Changing a minibinder against ribonuclease VapC

The target is ribonuclease VapC from Candidatus Daviesbacteria, possibly a single domain of it: MEIALDTNIFILAYDKKTPKGDIARKLLQKNKESNTRIFISVIVIEEFLVRIYKQELEKDILKYEDFITAGGFITVVEVNRQIARTAAKLRAEYSSLRTPDAIHLATAIVSGAKLFITTDKRIPKNIKGLKVIVLSKTN

The starting binder is: QLEELRKELKETFKENPDNTDALFNIFLIYALAFSDETGNDETAPPFLEAVKKYQNLDPKEFAEKMLKVFERELEAYKKAQ

Folding the sequences together gives this model.
């Protein structure tokens, strides 16, 4: 099973001790023990680490990167030419998409994900072969 | 809304009938979506308990039990509205 995530799942699992956070943590923990493949764009790392730099916690930057990648069990996908081209096509087709969201979506598509979990309501839900689940943005 | 989540869960389970790991992760994703949609954190614990209780069932039994749990929680939420 191929699943793509955006940054908010990691924020939910990291910043909150809530029942929803418990589900998110369980999902991430389970992937370490299963054949489920989770894909993230490298820009998820950028988006999450903004918090770490703002909090002046960069002394432990590798620890936070390790959290995001689940110790290497989550596949981090670089933004290559294929993903850039796919993102451009998506933005041409869906004018409300901003570049970061288009890259997340293009990464999900190019990686062959079947489920994509995002907090961006602008992500189209009619992408063939991809089920998009939109969650509320974590504060 | 929640009815669409239930329909998608059932459909997605059918697409992965013999893969317990996939069914497990699919359920967690839709449980998260349910809890988020309701805005009620108390809707999450029953899903976590169900996963713990039924995690050792074969794939078909697991999918059946988890669909019933999802439908049960959906009906309970609707009655509370």
């Amino acid at each position: 099973m191929e699943i793509a995530l955006d940054t908010n799942i990691f924020i939910l699992a990291y910043d909150k001790k809530t029942p929803k956070g418990d589900i998110a943590r369980k999902l991430l923990q389970k992937n370490k023990e299963s054949n489920t493949r989770i894909f993230i764009s490298v820009i998820v790392i950028e988006e999450f680490l903004v918090r770490i730099y703002k909090q002046e916690l960069e002394k432990d930057i590798l620890k936070y990167e390790d959290f995001i990648t689940a110790g290497g069990f989550i596949t981090v996908v670089e933004v290559n030419r294929q993903i850039a081209r796919t993102a451009a096509k998506l933005r041409a087709e869906y004018s409300s998409l901003r570049t970061p969201d288009a890259i997340h979506l293009a990464t999900a598509i190019v990686s062959g994900a079947k489920l994509f979990i995002t907090t961006d309501k602008r992500i189209p839900k009619n992408i063939k072969g991809l089920k998009v689940i939109v969650l509320s943005k974590t504060n | 809304q929640l009815e669409e989540l239930r329909k998608e869960l059932k459909e997605t389970f059918k697409e992965n009938p013999d893969n317990t790991d996939a069914l497990f992760n699919i359920f967690l994703i839709y449980a998260l979506a349910f809890s988020d949609e309701t805005g009620n954190d108390e809707t999450a614990p029953p899903f976590l308990e169900a996963v713990k209780k039924y995690q050792n069932l074969d794939p078909k039994e697991f999918a059946e039990k988890m669909l019933k749990v999802f439908e049960r929680e959906l009906e309970a939420y609707k009655k509370a509205q």

All structures and binding outcomes here are predicted from models of the two proteins together, not measured.

What happens with alanine in place of the binder's Pro46? The candidate ranks higher than the start and becomes the baseline, the design that later changes build on. Neither residue keeps contact with the target, though binder Ala22 gains contact with target Met1. Proline lacks a backbone hydrogen-bond donor, so alanine may steady the binder's third helix.

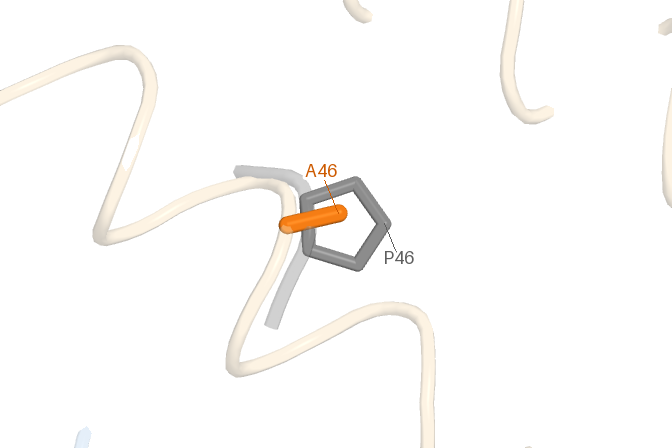
Alanine in place of Pro46, with old side chains gray, new ones orange and target residues blue, though none is close enough to draw here. These views use one predicted model apiece and draw its polar contacts as dashes; only those that persist from model to model count as bonds in the text.

What about glutamine in place of Leu32, lysine in place of Phe47 and arginine in place of Leu48? This candidate ranks far lower, and its placement on the target is uncertain. In the baseline, Leu32 rests against target Leu12, Lys20, Ile23 and Leu135, and Leu48 against target Asp22, Ile23 and Lys26, while Phe47 has no lasting contact. Polar replacements probably suit this largely hydrophobic packing poorly.

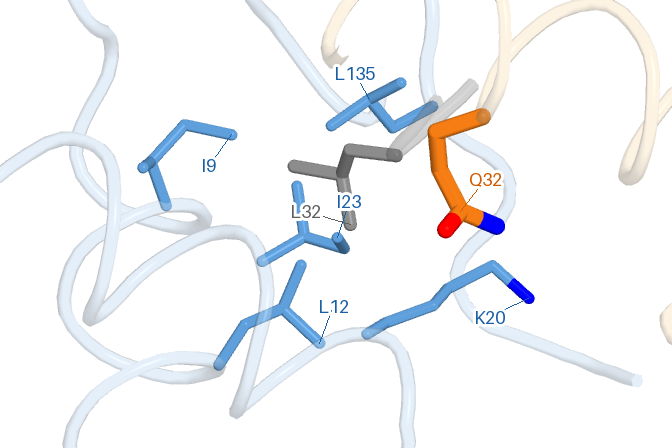
Glutamine in place of Leu32, with target Ile9, Leu12, Lys20, Ile23 and Leu135.

How does isoleucine in place of Ala33 fare? It is computed to be strongly unfavorable. On the binder's second helix, alanine only grazes target Ile133 and Leu135. Isoleucine meets both fully, but binder Thr12 and Glu15 lose target Lys131, and binder Asp21 loses a hydrogen bond to the backbone of target Asn35. The extra bulk may wedge the surfaces apart.

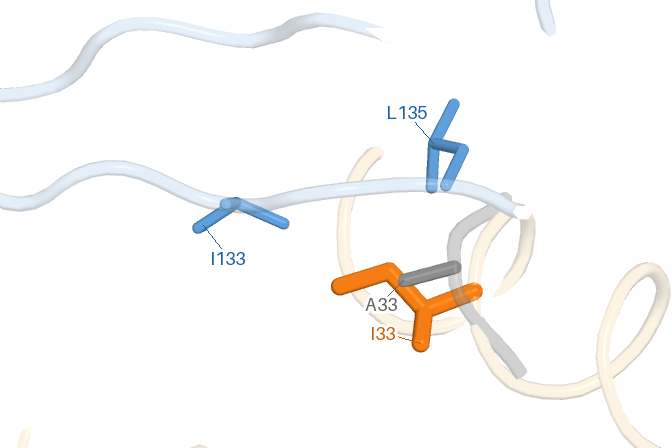
Isoleucine in place of Ala33, with target Ile133 and Leu135.

Does methionine in place of Phe47 make a difference? The ranking is about the same, and the baseline stays. Neither side chain holds a contact with the target, so this third-helix position seems to tolerate another large hydrophobic residue.

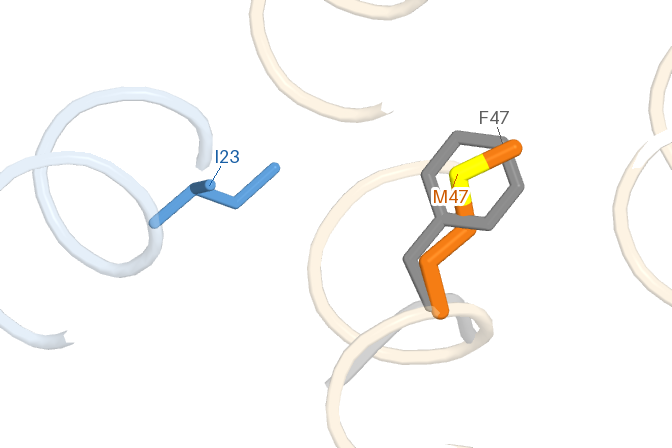
Methionine in place of Phe47, with target Ile23.

What follows from aspartate in place of Glu15, threonine in place of Asp21 and leucine in place of Tyr30? Predicted binding is much weaker, with no reliable model of the complex. The baseline has Glu15 in a salt bridge with target Lys131, Asp21 hydrogen-bonded to target Ser34 and the Asn35 backbone, and Tyr30 against target Ile133. Shorter reach at positions 15 and 30 could matter, but the effects cannot be separated.

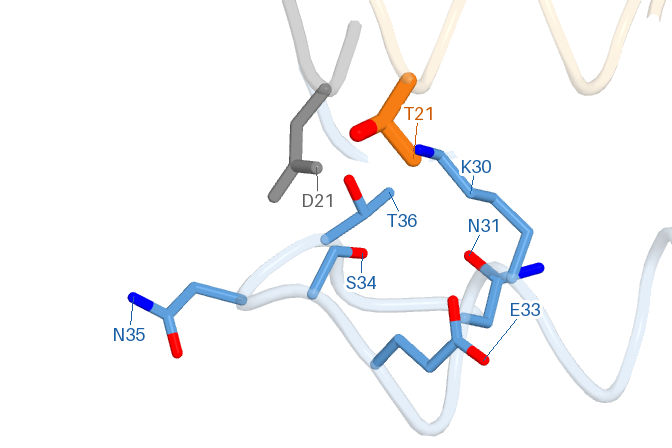
Threonine in place of Asp21, with target Lys30, Asn31 and Glu33 through Thr36.

And tryptophan in place of Phe24, glutamate in place of Ser35 and glycine in place of Asp41? The ranking hardly moves, so none is kept. Tryptophan lies against target Lys26, as phenylalanine did. Glutamate reaches target Pro19, Lys20 and Ile23 more fully than serine, while glycine, in a loop, gives up most contact with Pro19. Binder Leu32 also loses target Leu12, so gains and losses may cancel.

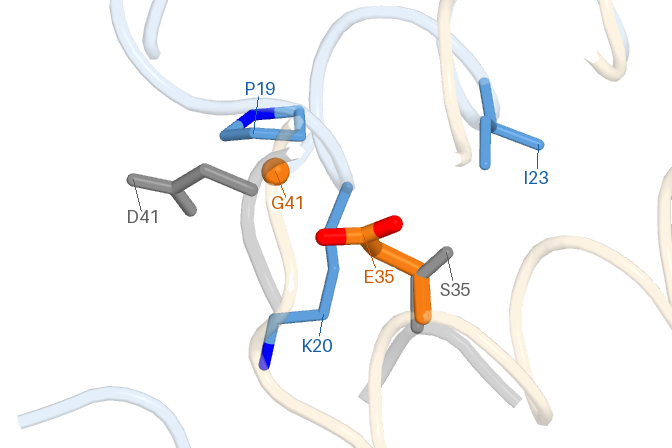
Glutamate in place of Ser35 and glycine in place of Asp41, with target Pro19, Lys20 and Ile23.

What does glycine in place of Ala22 do? Predicted binding is essentially unchanged, and alanine stays. Its contact with target Met1 gives way to a faint one with target Thr36, and binder Asp21 loses its bond to the backbone of target Asn35. Neither lost contact appears essential.

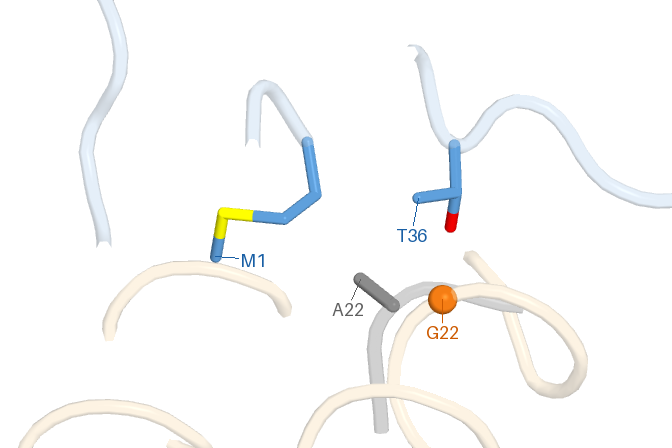
Glycine in place of Ala22, with target Met1 and Thr36.

Suppose there is leucine in place of Asn16, phenylalanine in place of Ile29 and valine in place of Ala31? The combination is computed to be strongly unfavorable, and no dependable binding position emerges. In the baseline, Asn16 skims target Met1 and Ala31 skims target Ile23, while Ile29 nestles among target Ile3, Leu27, Ile117 and Ile133. An aromatic ring may be too large for that hollow, though the other changes could contribute.

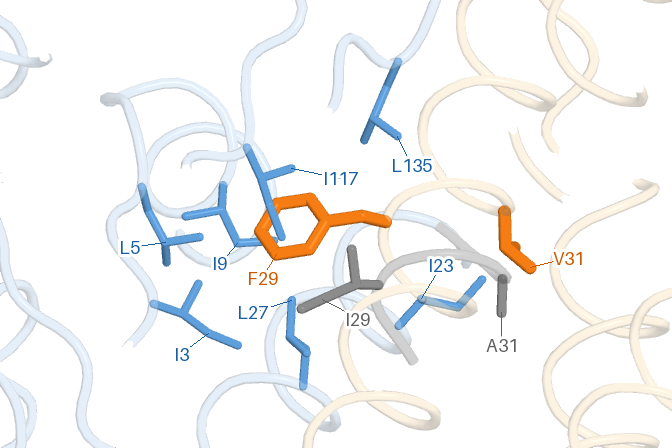
Phenylalanine in place of Ile29 and valine in place of Ala31, with target residues including Ile3, Ile23, Leu27 and Ile117.

What about leucine in place of Thr12, valine in place of Ile29 and phenylalanine in place of Val51? The candidate is predicted to bind more tightly and becomes the baseline. Position 12, on the first helix, leaves target Lys131 for light contact with target Met1 and Leu115. Val29 keeps hydrophobic partners, trading target Ile3 for Leu115. Phe51 reaches target Lys26 and Lys30, which valine did not, and binder Gln55 hydrogen-bonds to Lys30. A ring against the lysines' carbon chains plausibly helps offset the loss of binder Glu15's salt bridge, but the credit is shared.

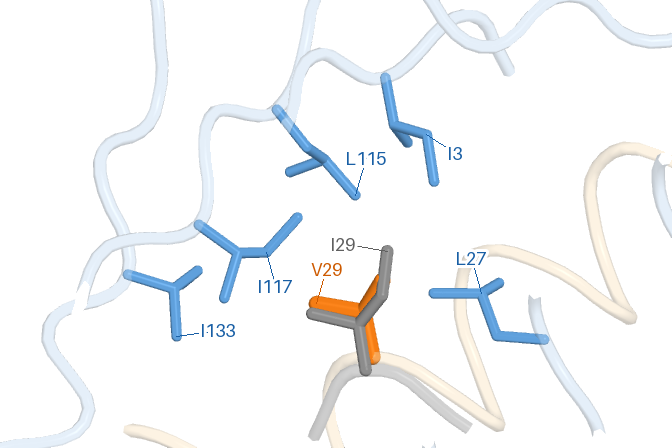
Valine in place of Ile29, with target Ile3, Leu27, Leu115, Ile117 and Ile133.

How do asparagine in place of Leu12, asparagine in place of Leu48 and methionine in place of Phe51 compare? Together they rank far lower. Position 12 keeps its faint contacts, but Asn48 retains only target Lys26, losing Asp22 and Ile23. Met51 just brushes target Lys26, and both it and binder Gln55 lose target Lys30. Thinner packing along the third helix is a likely cause.

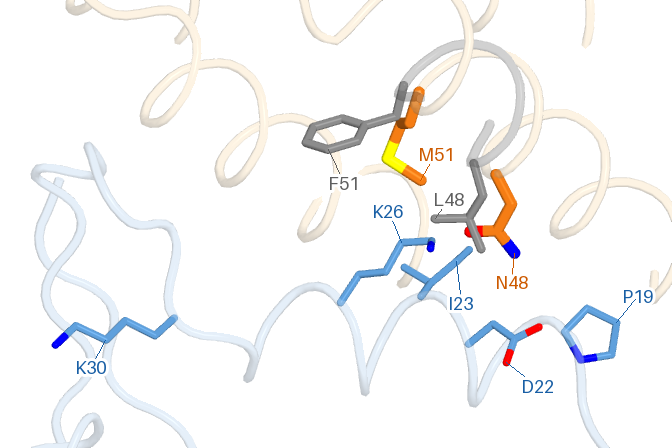
Asparagine in place of Leu48 and methionine in place of Phe51, with target Pro19, Asp22, Ile23, Lys26 and Lys30.

What comes of serine in place of Glu8, tyrosine in place of Leu48 and lysine in place of Gln55? The binder is predicted to bind much more weakly. Ser8 mostly loses target Lys131, although binder Glu11 forms a salt bridge there, and Lys55 drops glutamine's hydrogen bond to target Lys30. Tyr48, like asparagine, loses target Asp22 and Ile23, suggesting that leucine's shape matters and bulk alone cannot replace it.

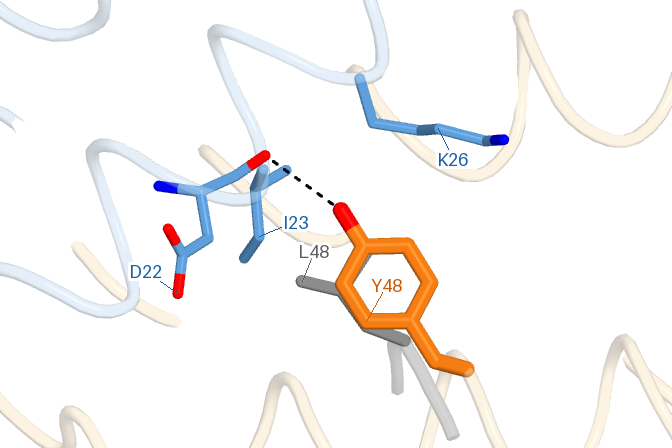
Tyrosine in place of Leu48, with target Asp22, Ile23 and Lys26.

What happens with alanine in place of Asp21, serine in place of Ala22 and aspartate in place of Lys52? This set is computed to be favorable and becomes the baseline. Ala21 touches target Glu33 as well as Ser34, removing a negative charge near that glutamate. Ser22 hydrogen-bonds to the backbone of target Met1, where alanine simply touched the residue. Asp52 forms a salt bridge with target Lys26, whereas lysine had no steady partner. Binder Glu15 also pairs with target Lys114. Better charge matching may explain the gain, though no change is tested alone.

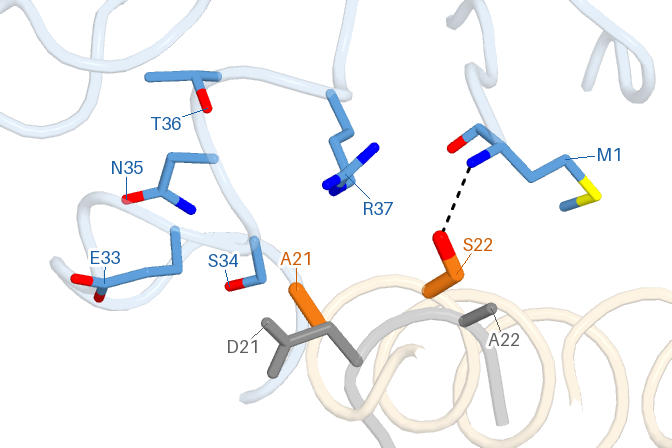
Alanine in place of Asp21 and serine in place of Ala22, with target Met1 and Glu33 through Arg37.

How does isoleucine in place of Ala44 do? It ranks lower. On the third helix, it adds target Lys20 to alanine's contacts with Pro19 and Ile23. However, binder Ala31 loses target Ile23 and binder Glu15 loses target Lys114, so the larger side chain may disturb how the binder sits.

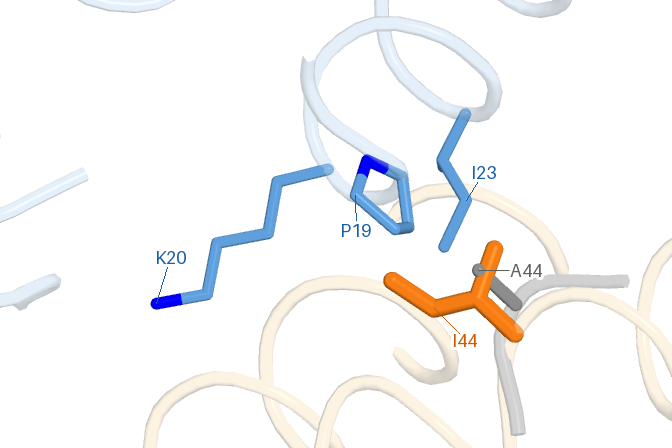
Isoleucine in place of Ala44, with target Pro19, Lys20 and Ile23.

And methionine in place of Leu12, tyrosine in place of Asp36 and asparagine in place of Asp41? Predicted binding weakens. Met12 adds target Met1 to its contact with Leu115, and Asn41 stays against target Pro19. Tyr36 spreads onto target Leu12 and Thr119 but lacks aspartate's salt bridge to target Lys20 and hydrogen bonds to target Ser136. Wider packing seems not to repay those polar losses.

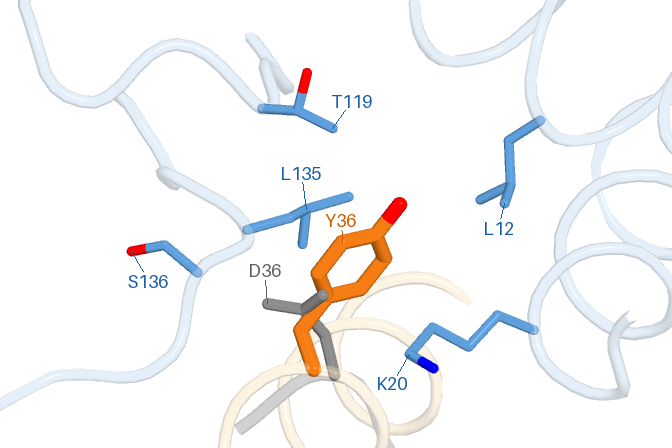
Tyrosine in place of Asp36, with target Leu12, Lys20, Thr119, Leu135 and Ser136.

Does threonine in place of Ser35 matter? It is computed to be unfavorable. Threonine presses on target Lys20, which serine only grazed, while binder Leu12, Glu15 and Ala21 lose target Leu115, Lys114 and Glu33, respectively. The long glutamate was tolerated here in an earlier combination, so threonine's branching, awkward in a helix, is a likelier cause than size.

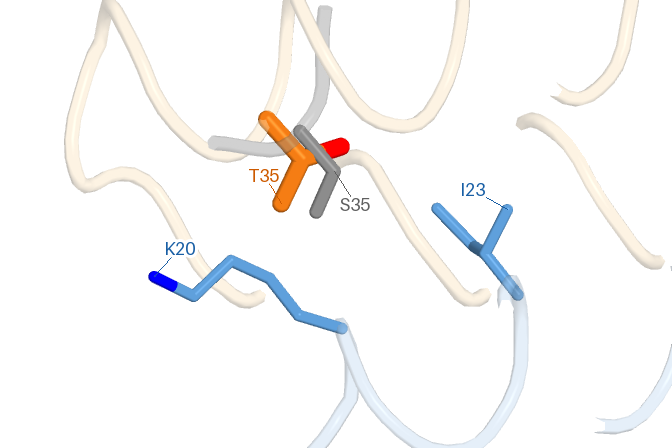
Threonine in place of Ser35, with target Lys20 and Ile23.

What about alanine in place of Glu15, phenylalanine in place of Tyr30 and threonine in place of Asp36? The candidate falls far below the baseline in rank. Ala15 cannot form the salt bridge with target Lys114, and Phe30 keeps target Ile133 but loses Leu115. Thr36 still touches target Leu135 and Ser136, yet, like tyrosine, forfeits the Lys20 salt bridge and Ser136 hydrogen bonds. These losses probably add up.

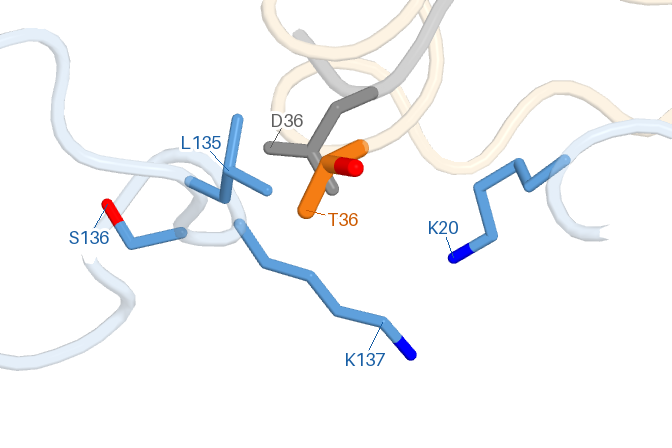
Threonine in place of Asp36, with target Lys20, Leu135, Ser136 and Lys137.

What follows from tryptophan in place of Tyr30, aspartate in place of Leu32 and isoleucine in place of Ala44? Binding is predicted to be far weaker, and the binder shifts on the target. Trp30 loses target Leu115 and Ile133, and Ile44 loses target Pro19 and Ile23. Asp32 leaves leucine's site and only skims target Val134. Burying a charge there would be costly, which may drive the shift.

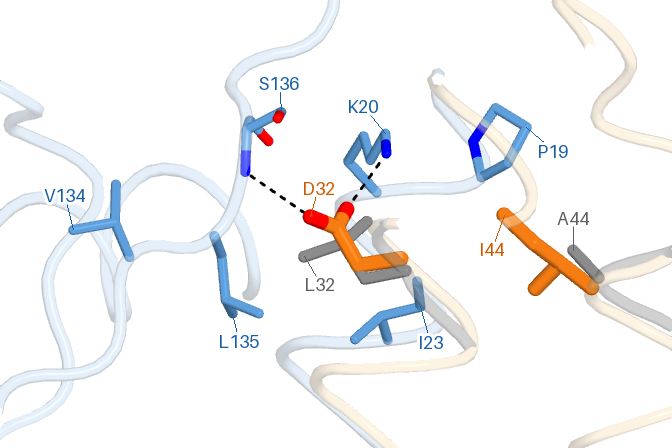
Aspartate in place of Leu32 and isoleucine in place of Ala44, with the old binder overlaid on the new pose and target residues including Pro19, Ile23, Val134 and Leu135.

How does leucine in place of Ala21 fare? It ranks much lower. Leucine keeps target Ser34 and exchanges Glu33 for Lys30, Asn31 and Thr36, while binder Leu12 and Glu15 lose target Leu115 and Lys114. A bulky hydrophobic side chain probably fits this polar patch poorly and nudges the binder out of place.

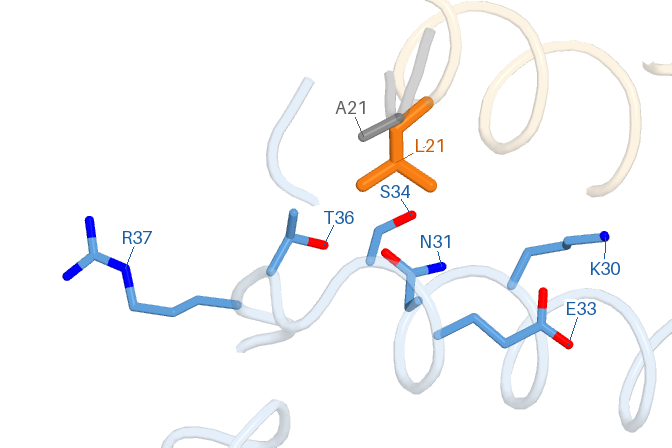
Leucine in place of Ala21, with target Lys30, Asn31, Glu33, Ser34, Thr36 and Arg37.

The best design overall carries Leu12, Ala21, Ser22, Val29, Ala46, Phe51 and Asp52. It ranks far higher than the start, and its interface is modeled with confidence: QLEELRKELKELFKENPDNTASLFNIFLVYALAFSDETGNDETAPAFLEAFDKYQNLDPKEFAEKMLKVFERELEAYKKAQ

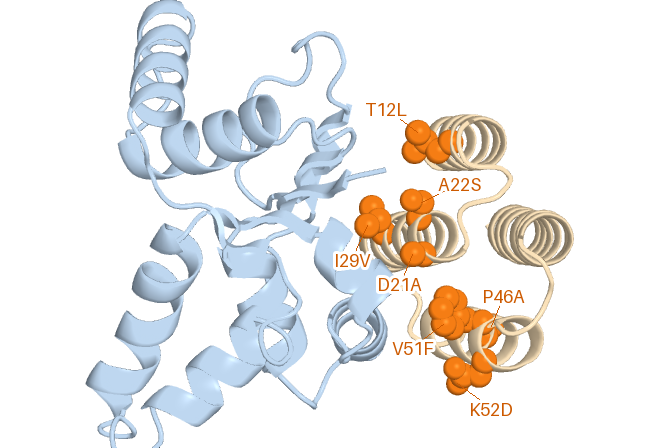
The final complex, with the target pale blue, the binder pale orange and the side chains that differ from the start as orange spheres.

What, then, does this target want from a binder? The predictions favor a hydrophobic center on the binder's second helix: Leu28 against target Ile23 and Leu27, Val29 and Tyr30 against the strands around target Leu115, Ile117 and Ile133, and Leu32 between target Leu12, Ile23 and Leu135. On the third helix, they favor Leu48 over target Ile23, Phe51 against target Lys26 and alanine over proline at position 46. Around the edge, they favor acidic side chains facing target lysines: Asp36 with Lys20 (also hydrogen-bonding to Ser136), Asp52 with Lys26 and Glu15 with Lys114. Most of these preferences come from combined changes, and Leu28 is never varied.

Single changes argue against enlarging the binder's Ala21, Ala33 or Ala44 with bulky hydrophobic side chains, and against threonine at position 35. Combined changes also caution against polar residues at positions 32 and 48, or replacing Tyr30 or Asp36. In these models, extra contact at one position often costs contacts elsewhere.